Scientist: Which surface does this minibinder cover? The target is a heavy-metal-associated domain-containing protein from Flavobacteriaceae.

Target sequence: MSFLSENVIPGNYGKKFTTDAKHPDEFKQIEENLMKLDGVKDVMFENGSKPTVFVIHTNKVVTVKAIEDKVKELELHAVPTGPFFPLA

Starting binder: HSERYERMFEEIYRMMARYEGTPEGREFMRQFMDQYRAIQEMGRGMSEEEFERIMEQFMQDRFEDMREFEEEMREMEARRRRRQ

The two are predicted to dock like this:
Amino acid sequence: MSFLSENVIPGNYGKKFTTDAKHPDEFKQIEENLMKLDGVKDVMFENGSKPTVFVIHTNKVVTVKAIEDKVKELELHAVPTGPFFPLA
Amino acid sequence: HSERYERMFEEIYRMMARYEGTPEGREFMRQFMDQYRAIQEMGRGMSEEEFERIMEQFMQDRFEDMREFEEEMREMEARRRRRQ
Repeated sequence: MSFLSENVIPGNYGKKFTTDAKHPDEFKQIEENLMKLDGVKDVMFENGSKPTVFVIHTNKVVTVKAIEDKVKELELHAVPTGPFFPLA
Repeated sequence: HSERYERMFEEIYRMMARYEGTPEGREFMRQFMDQYRAIQEMGRGMSEEEFERIMEQFMQDRFEDMREFEEEMREMEARRRRRQ
């Protein structure tokens, strides 16, 4: 039903998120927790970005809310930034 | 003495309010407000310049998403009218 970019990330798309995570241990925790979501294929952190940005690649539909909630489980925050983009 | 992102917030909020009678519009509004609050919490650890830049980018992104949402809602309504 919804094609809103903020609600749903299509399969085979990438989406960037800004996070208040700052330490490698937090990056690893976010990656591990997000990899539990069905449809999350990869999680990659951008080197040296301030604030920290990570990119998710999907292979199935994933909701933005599911991603935000998984990061909240770690007492951290993530918000979407920029458009989602098709994977080559 | 309003920040640029505050004026963008007001505009997006008015656009969202037009659709609050729909489940899609209510979900968009809920996610927008949750994300806005999250950025405010993240901003406690940022310089004012970083916070304003992140908030302006957020508002630009949400404005573009709101424009896409409005297009989708218009298309859905047009299709319903053809079936009538």

Colleague: Binder helices 2 and 3 lie across the target's N-terminal loop, the strands carrying T18 and V79, and neighbouring loop residues such as P51 and H77. All structures and binding changes here are computed, with no measurement to confirm them.

Scientist: What does E50M/R62M do in helix 3?

Colleague: It ranks far lower, with no reliable pose. Binder E50 only grazes target K50 in the parent, and binder R62 has no lasting contact, so the contacts don't explain it.

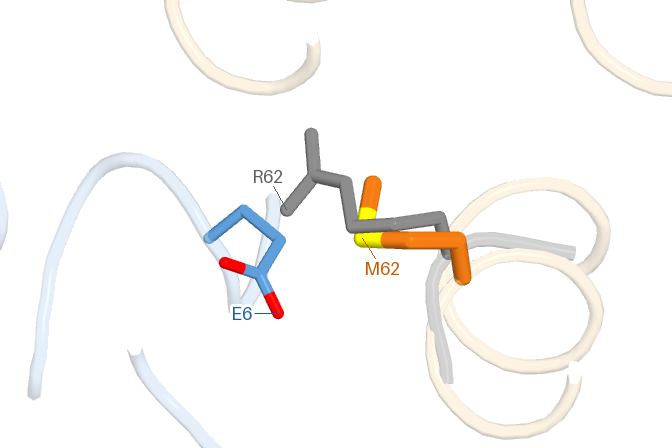
R62M near target E6, overlaid on the parent's pose, with the old side chain gray, the new one orange and target residues blue. Each close-up shows one of several predicted models, with close polar atoms joined by dashes; some don't hold up in repeat predictions, and the text doesn't count them.

Scientist: And R62Y/F69K, in the same helix?

Colleague: Predicted binding is greatly reduced, and the placement is uncertain. Binder F69 rests against target L4 in the parent. A charged lysine probably suits that hydrophobic contact poorly, though R62Y may contribute.

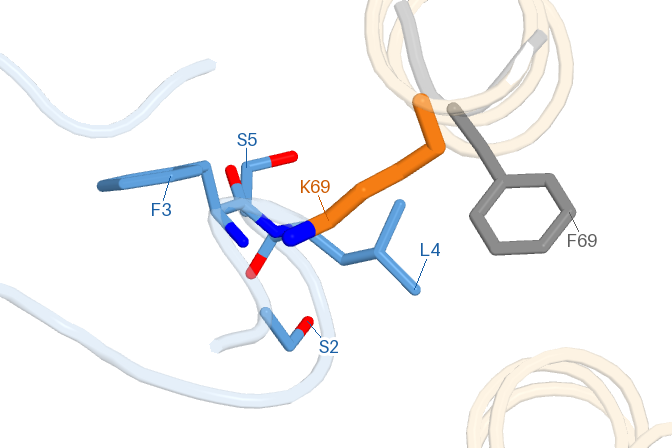
F69K overlaid on the parent's pose, with target S2, F3, L4 and S5.

Scientist: What about F28H/D65N, in helices 2 and 3?

Colleague: It ranks higher and becomes the parent. Both old residues only brush target L4. Binder H28 makes no stable contact, while N65 lies against target E6 and hydrogen-bonds to it. Removing a negative charge near that glutamate plausibly helps, but neither swap is isolated.

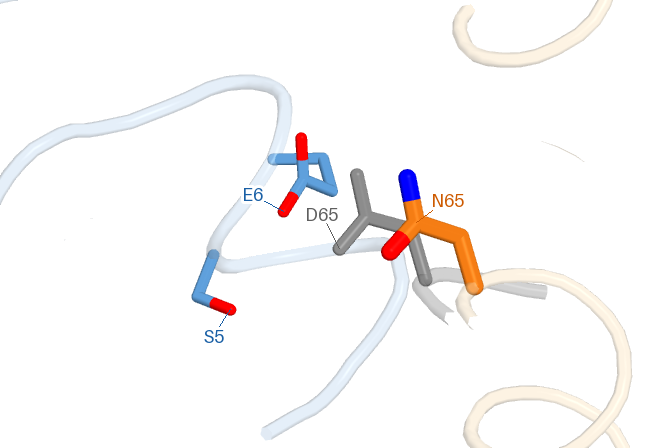
D65N with target S5 and E6.

Scientist: How does E24G/F69S fare, across those same helices?

Colleague: It is predicted to be strongly deleterious, with no dependable pose. Binder E24 and F69 both touch target F3 in this parent. Smaller side chains would give up that packing, and glycine may also loosen helix 2.

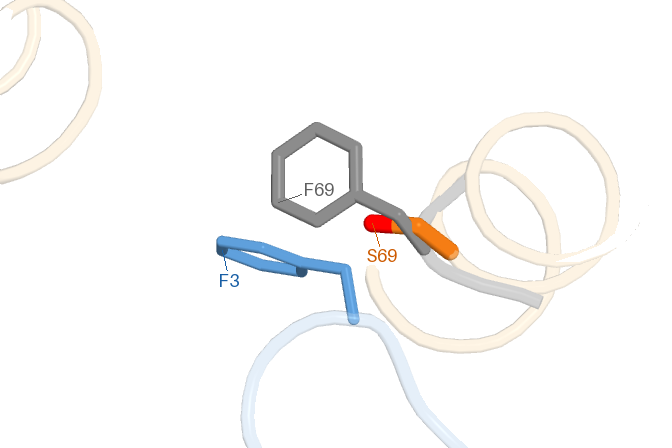
F69S overlaid on the parent's pose, with target F3.

Scientist: And H28I/E50Q?

Colleague: Predicted binding is essentially unchanged, so the parent stays. Binder I28 gains packing against target L4, while Q50 only skims target K50 and P51, where E50 sits against P51. The gain and loss may cancel, or both may matter little.

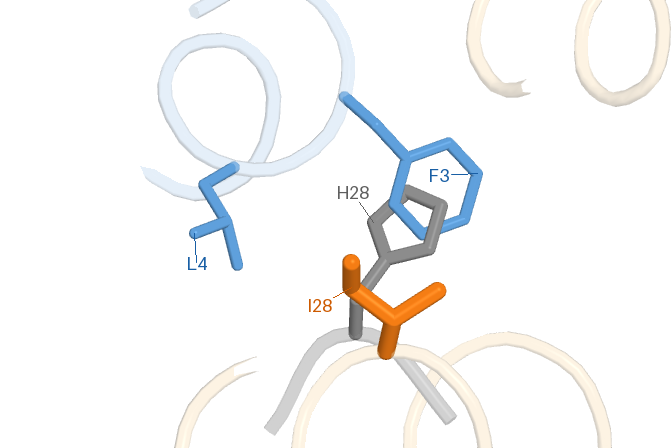
H28I with target F3 and L4.

Scientist: What happens with E41L in helix 2 and Q57H in helix 3?

Colleague: That variant ranks much lower. Binder L41 touches target H77 as E41 does, and H57 loses the faint contact of Q57 with target T81. Such small contact changes leave the drop unexplained.

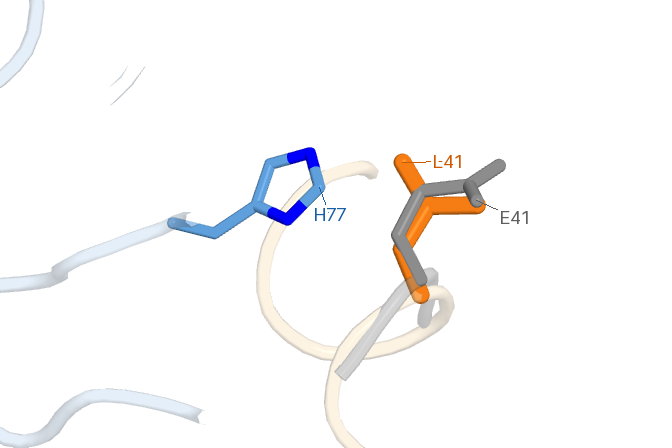
E41L with target H77.

Scientist: And Q35R/A38T, both in helix 2?

Colleague: The pair is predicted to strengthen binding and is carried forward. Binder Q35 hydrogen-bonds to target E68; R35 makes a salt bridge there and reaches the backbone of target E6, keeping P80 but leaving V79. Binder T38 adds target V79 to alanine's H77 contact. Elsewhere, binder M46 gains target D20 and binder E41 loses target H77. Charge pairing and fuller packing could both help.

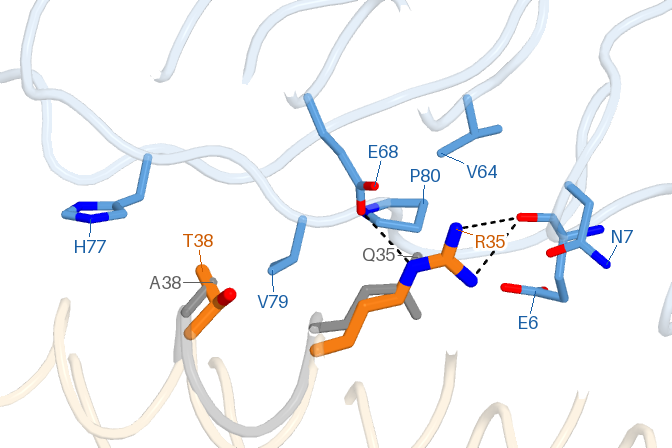
Q35R/A38T with target E6, N7, V64, E68, H77, V79 and P80.

Scientist: What does T38S/M42Y do along that helix?

Colleague: Predicted binding is sharply reduced, and no pose is trustworthy. The parent's M42 nestles among target T18, T19, D20, H77 and V79. A rigid ring may not fit there, and serine lacks the methyl group that binder T38 offers target H77 and V79.

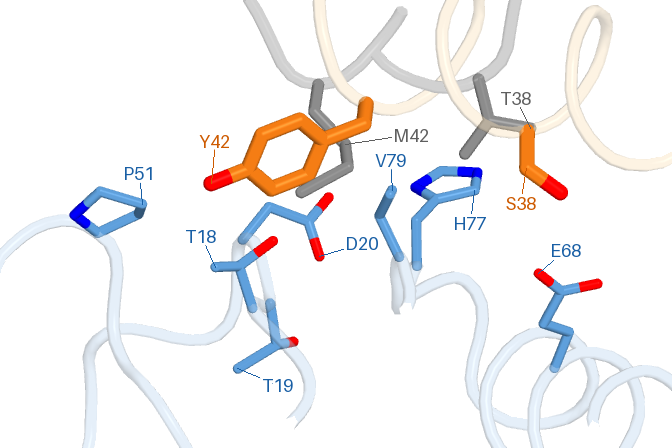
T38S/M42Y with target T18, T19, D20, P51, E68, H77 and V79.

Scientist: And R35I with M46R, in the loop after helix 2?

Colleague: It ranks far below the parent, without a convincing pose. Isoleucine cannot reproduce binder R35's salt bridge or side-chain hydrogen bond. Arginine also brings charge where binder M46 meets target D20 and P51. Either could be responsible.

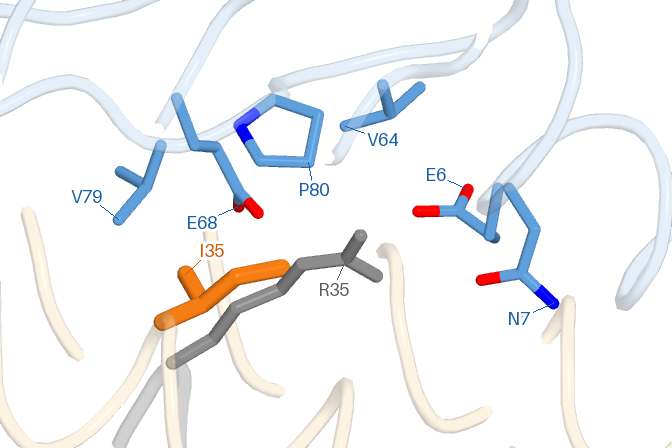
R35I overlaid on the parent's pose, with target E6, N7, V64, E68, V79 and P80.

Scientist: How about M42I with D61E in helix 3?

Colleague: This is predicted to weaken binding greatly. Binder I42 trades target D20 for P51 and A78, and E61 keeps the hydrogen bond to target G82's backbone while adding T81. Binder R35 and F58 gain target V79, but binder T38 loses it, and binder G45 and M46 lose target K22 and D20. The branched isoleucine may disturb its neighbours' fit.

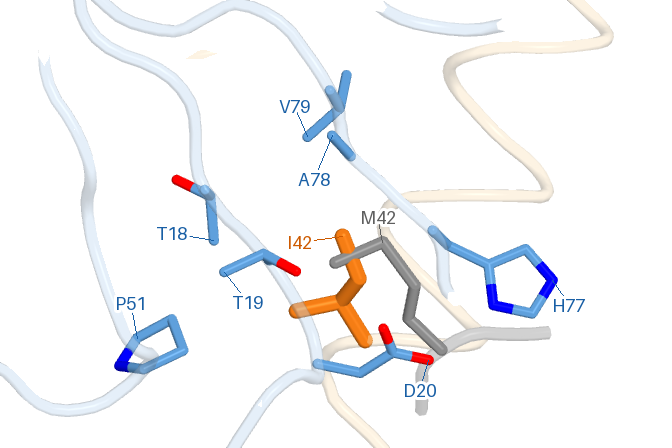
M42I with target T18, T19, D20, P51, H77, A78 and V79.

Scientist: And M42Q/G45Y, toward the end of helix 2?

Colleague: It ranks much lower, with no credible placement. Glutamine puts a polar amide into methionine's packing site. Binder G45 comes close enough for a backbone hydrogen bond to target K22, so tyrosine may crowd that spot.

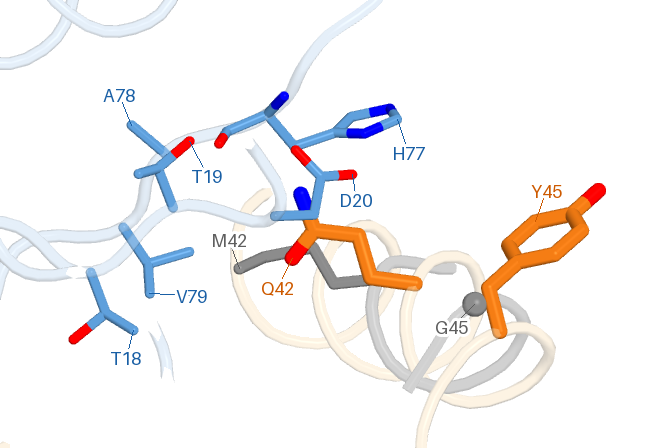
M42Q/G45Y overlaid on the parent's pose, with target T18, T19, D20, H77, A78 and V79.

Scientist: What about M46V/N65M?

Colleague: It is predicted to be neutral and isn't kept. Binder V46 retains target D20 but not P51. Binder M65 leans on target E6, which N65 only grazes in this parent. Binder R62 loses its salt bridge to that glutamate, while helix 2 gains contacts with target F3 and H77, perhaps compensating.

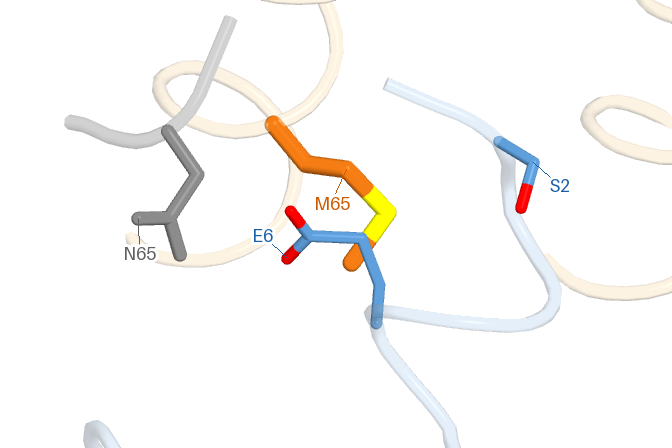
N65M with target S2 and E6.

Scientist: And E50D/R62S?

Colleague: It ranks about level, so the parent stands. Binder D50 touches target K50 and P51 just as E50 does. Binder S62 loses the salt bridge to target E6, but binder R35 forms one, which suggests that R62 is replaceable here.

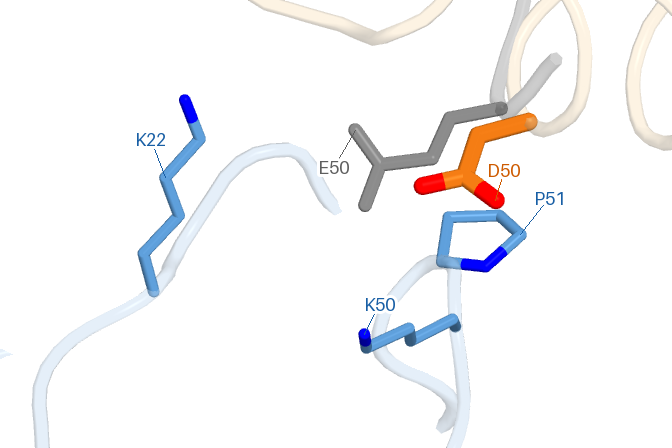
E50D with target K22, K50 and P51.

Scientist: What does I54L/E72Y do in helix 3?

Colleague: Predicted binding is greatly improved, making this the parent. Binder L54 keeps target T18 and releases P51; binder Y72 only brushes target L4, whereas E72 touches target M1. The gains appear elsewhere: binder R35 forms a salt bridge with target E6, binder Q57 meets target T81, and binder E68 hydrogen-bonds to target S5. The helix may seat better, though neither swap can be credited alone.

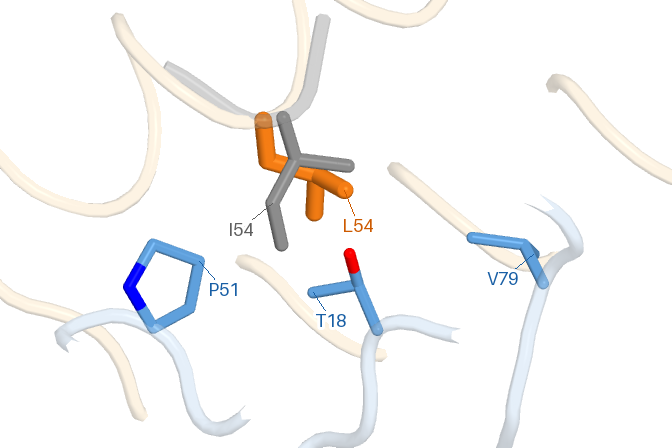
I54L with target T18, P51 and V79.

Scientist: And R53N/D61S, also in helix 3?

Colleague: The pair is predicted to be highly deleterious. The parent's R53 and D61 hydrogen-bond to the backbones of target K50 and G82, respectively. Both shorter replacements lose contact, which apparently outweighs any relief from removing the negative charge near target E6.

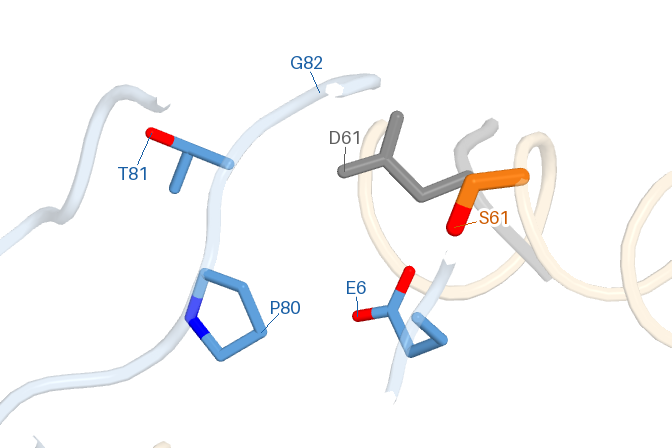
D61S with target E6, P80, T81 and G82.

Scientist: What if D61S comes with M29R in helix 2?

Colleague: That ranks far lower too. Binder position 29 has no persistent target contact before or after. Binder S61 again loses target G82, and binder Q57 leaves target T81. This points toward D61 mattering, although R29 could disturb the binder's fold.

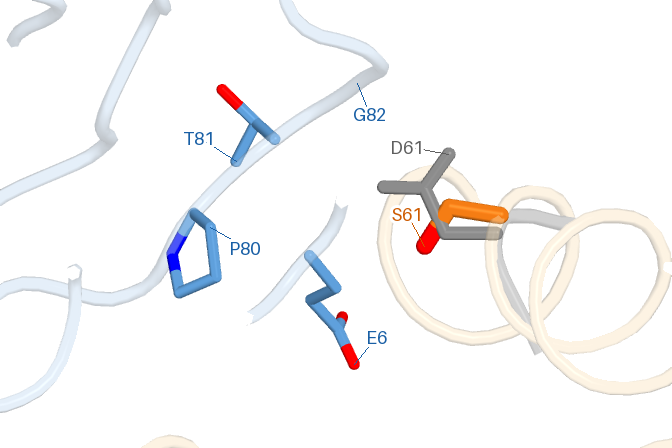
D61S with target E6, P80, T81 and G82.

Scientist: How does R53N/Q57M fare?

Colleague: It is predicted to weaken binding substantially. Binder N53 keeps the bond to target K50's backbone this time, but M57 contacts target P51 instead of T81. The pose shifts, binder E50 loses target K50 and P51, and binder E68 loses its bond to target S5.

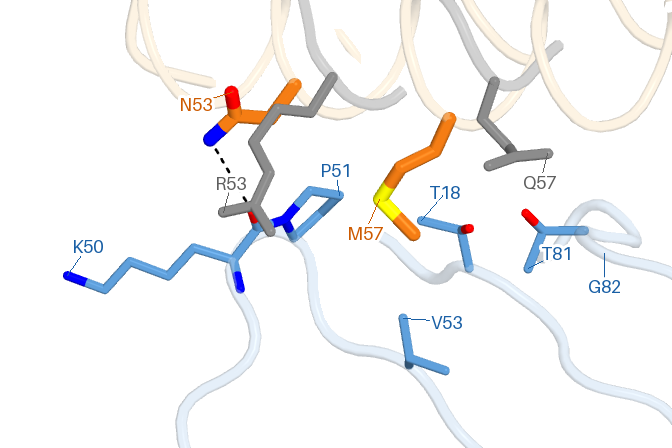
R53N/Q57M with target T18, K50, P51, V53, T81 and G82.

Scientist: And Q57M with I12L in helix 1?

Colleague: Predicted binding is again much reduced. Binder position 12 stays off the interface, while M57 swaps target T81 for P51, which binder L54 now also touches. Methionine is the likelier cause, perhaps because this site suits a polar amide.

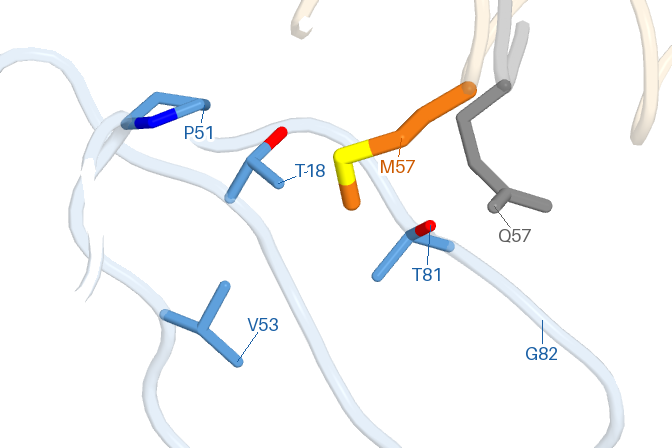
Q57M with target T18, P51, V53, T81 and G82.

Scientist: What about G45T/Q57M?

Colleague: It ranks far lower. Binder T45 preserves the backbone bond to target K22, and M57 touches both target P51 and T81, while binder M46 loses P51. Keeping T81 is therefore not enough here; methionine may intrude around P51, or threonine may add strain.

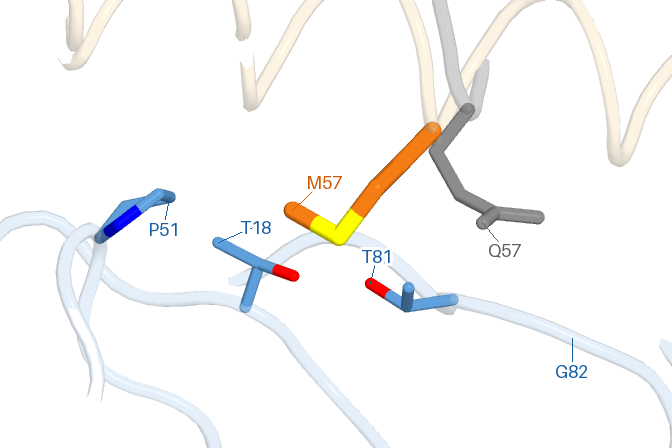
G45T/Q57M with target T18, P51, T81 and G82.

Scientist: Which design is best overall?

Colleague: The one carrying F28H/Q35R/A38T/I54L/D65N/E72Y. It ranks far above the start and has a confidently predicted interface.

Final binder: HSERYERMFEEIYRMMARYEGTPEGREHMRQFMDRYRTIQEMGRGMSEEEFERLMEQFMQDRFENMREFEEYMREMEARRRRRQ

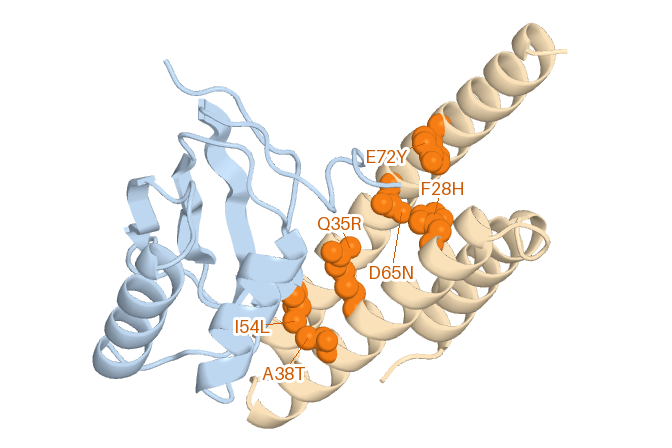
The final complex, with the target pale blue, the binder pale orange and side chains that differ from the start as orange spheres.

Scientist: So what does this target want from a binder?

Colleague: The predictions favor a packed centre: flexible binder M42 against target T18, T19, D20, H77 and V79, flanked by binder T38, I39 and L54, with G45 leaving room near target K22. Around it they favor positive binder R35 between target E6 and E68, uncharged binder position 65 beside target E6, polar binder Q57 at target T81, and binder R53 and D61 reaching the target backbone. Aromatic binder F69 covers target L4.

On the binder, they argue against ring, branched or polar replacements for M42, methionine or histidine at 57, serine at 61, and lysine or serine at 69. Positions 28, 50 and 62 accept some changes, though not necessarily bulky hydrophobic ones at 50 and 62. Because the swaps come in pairs, each single-position preference remains an inference.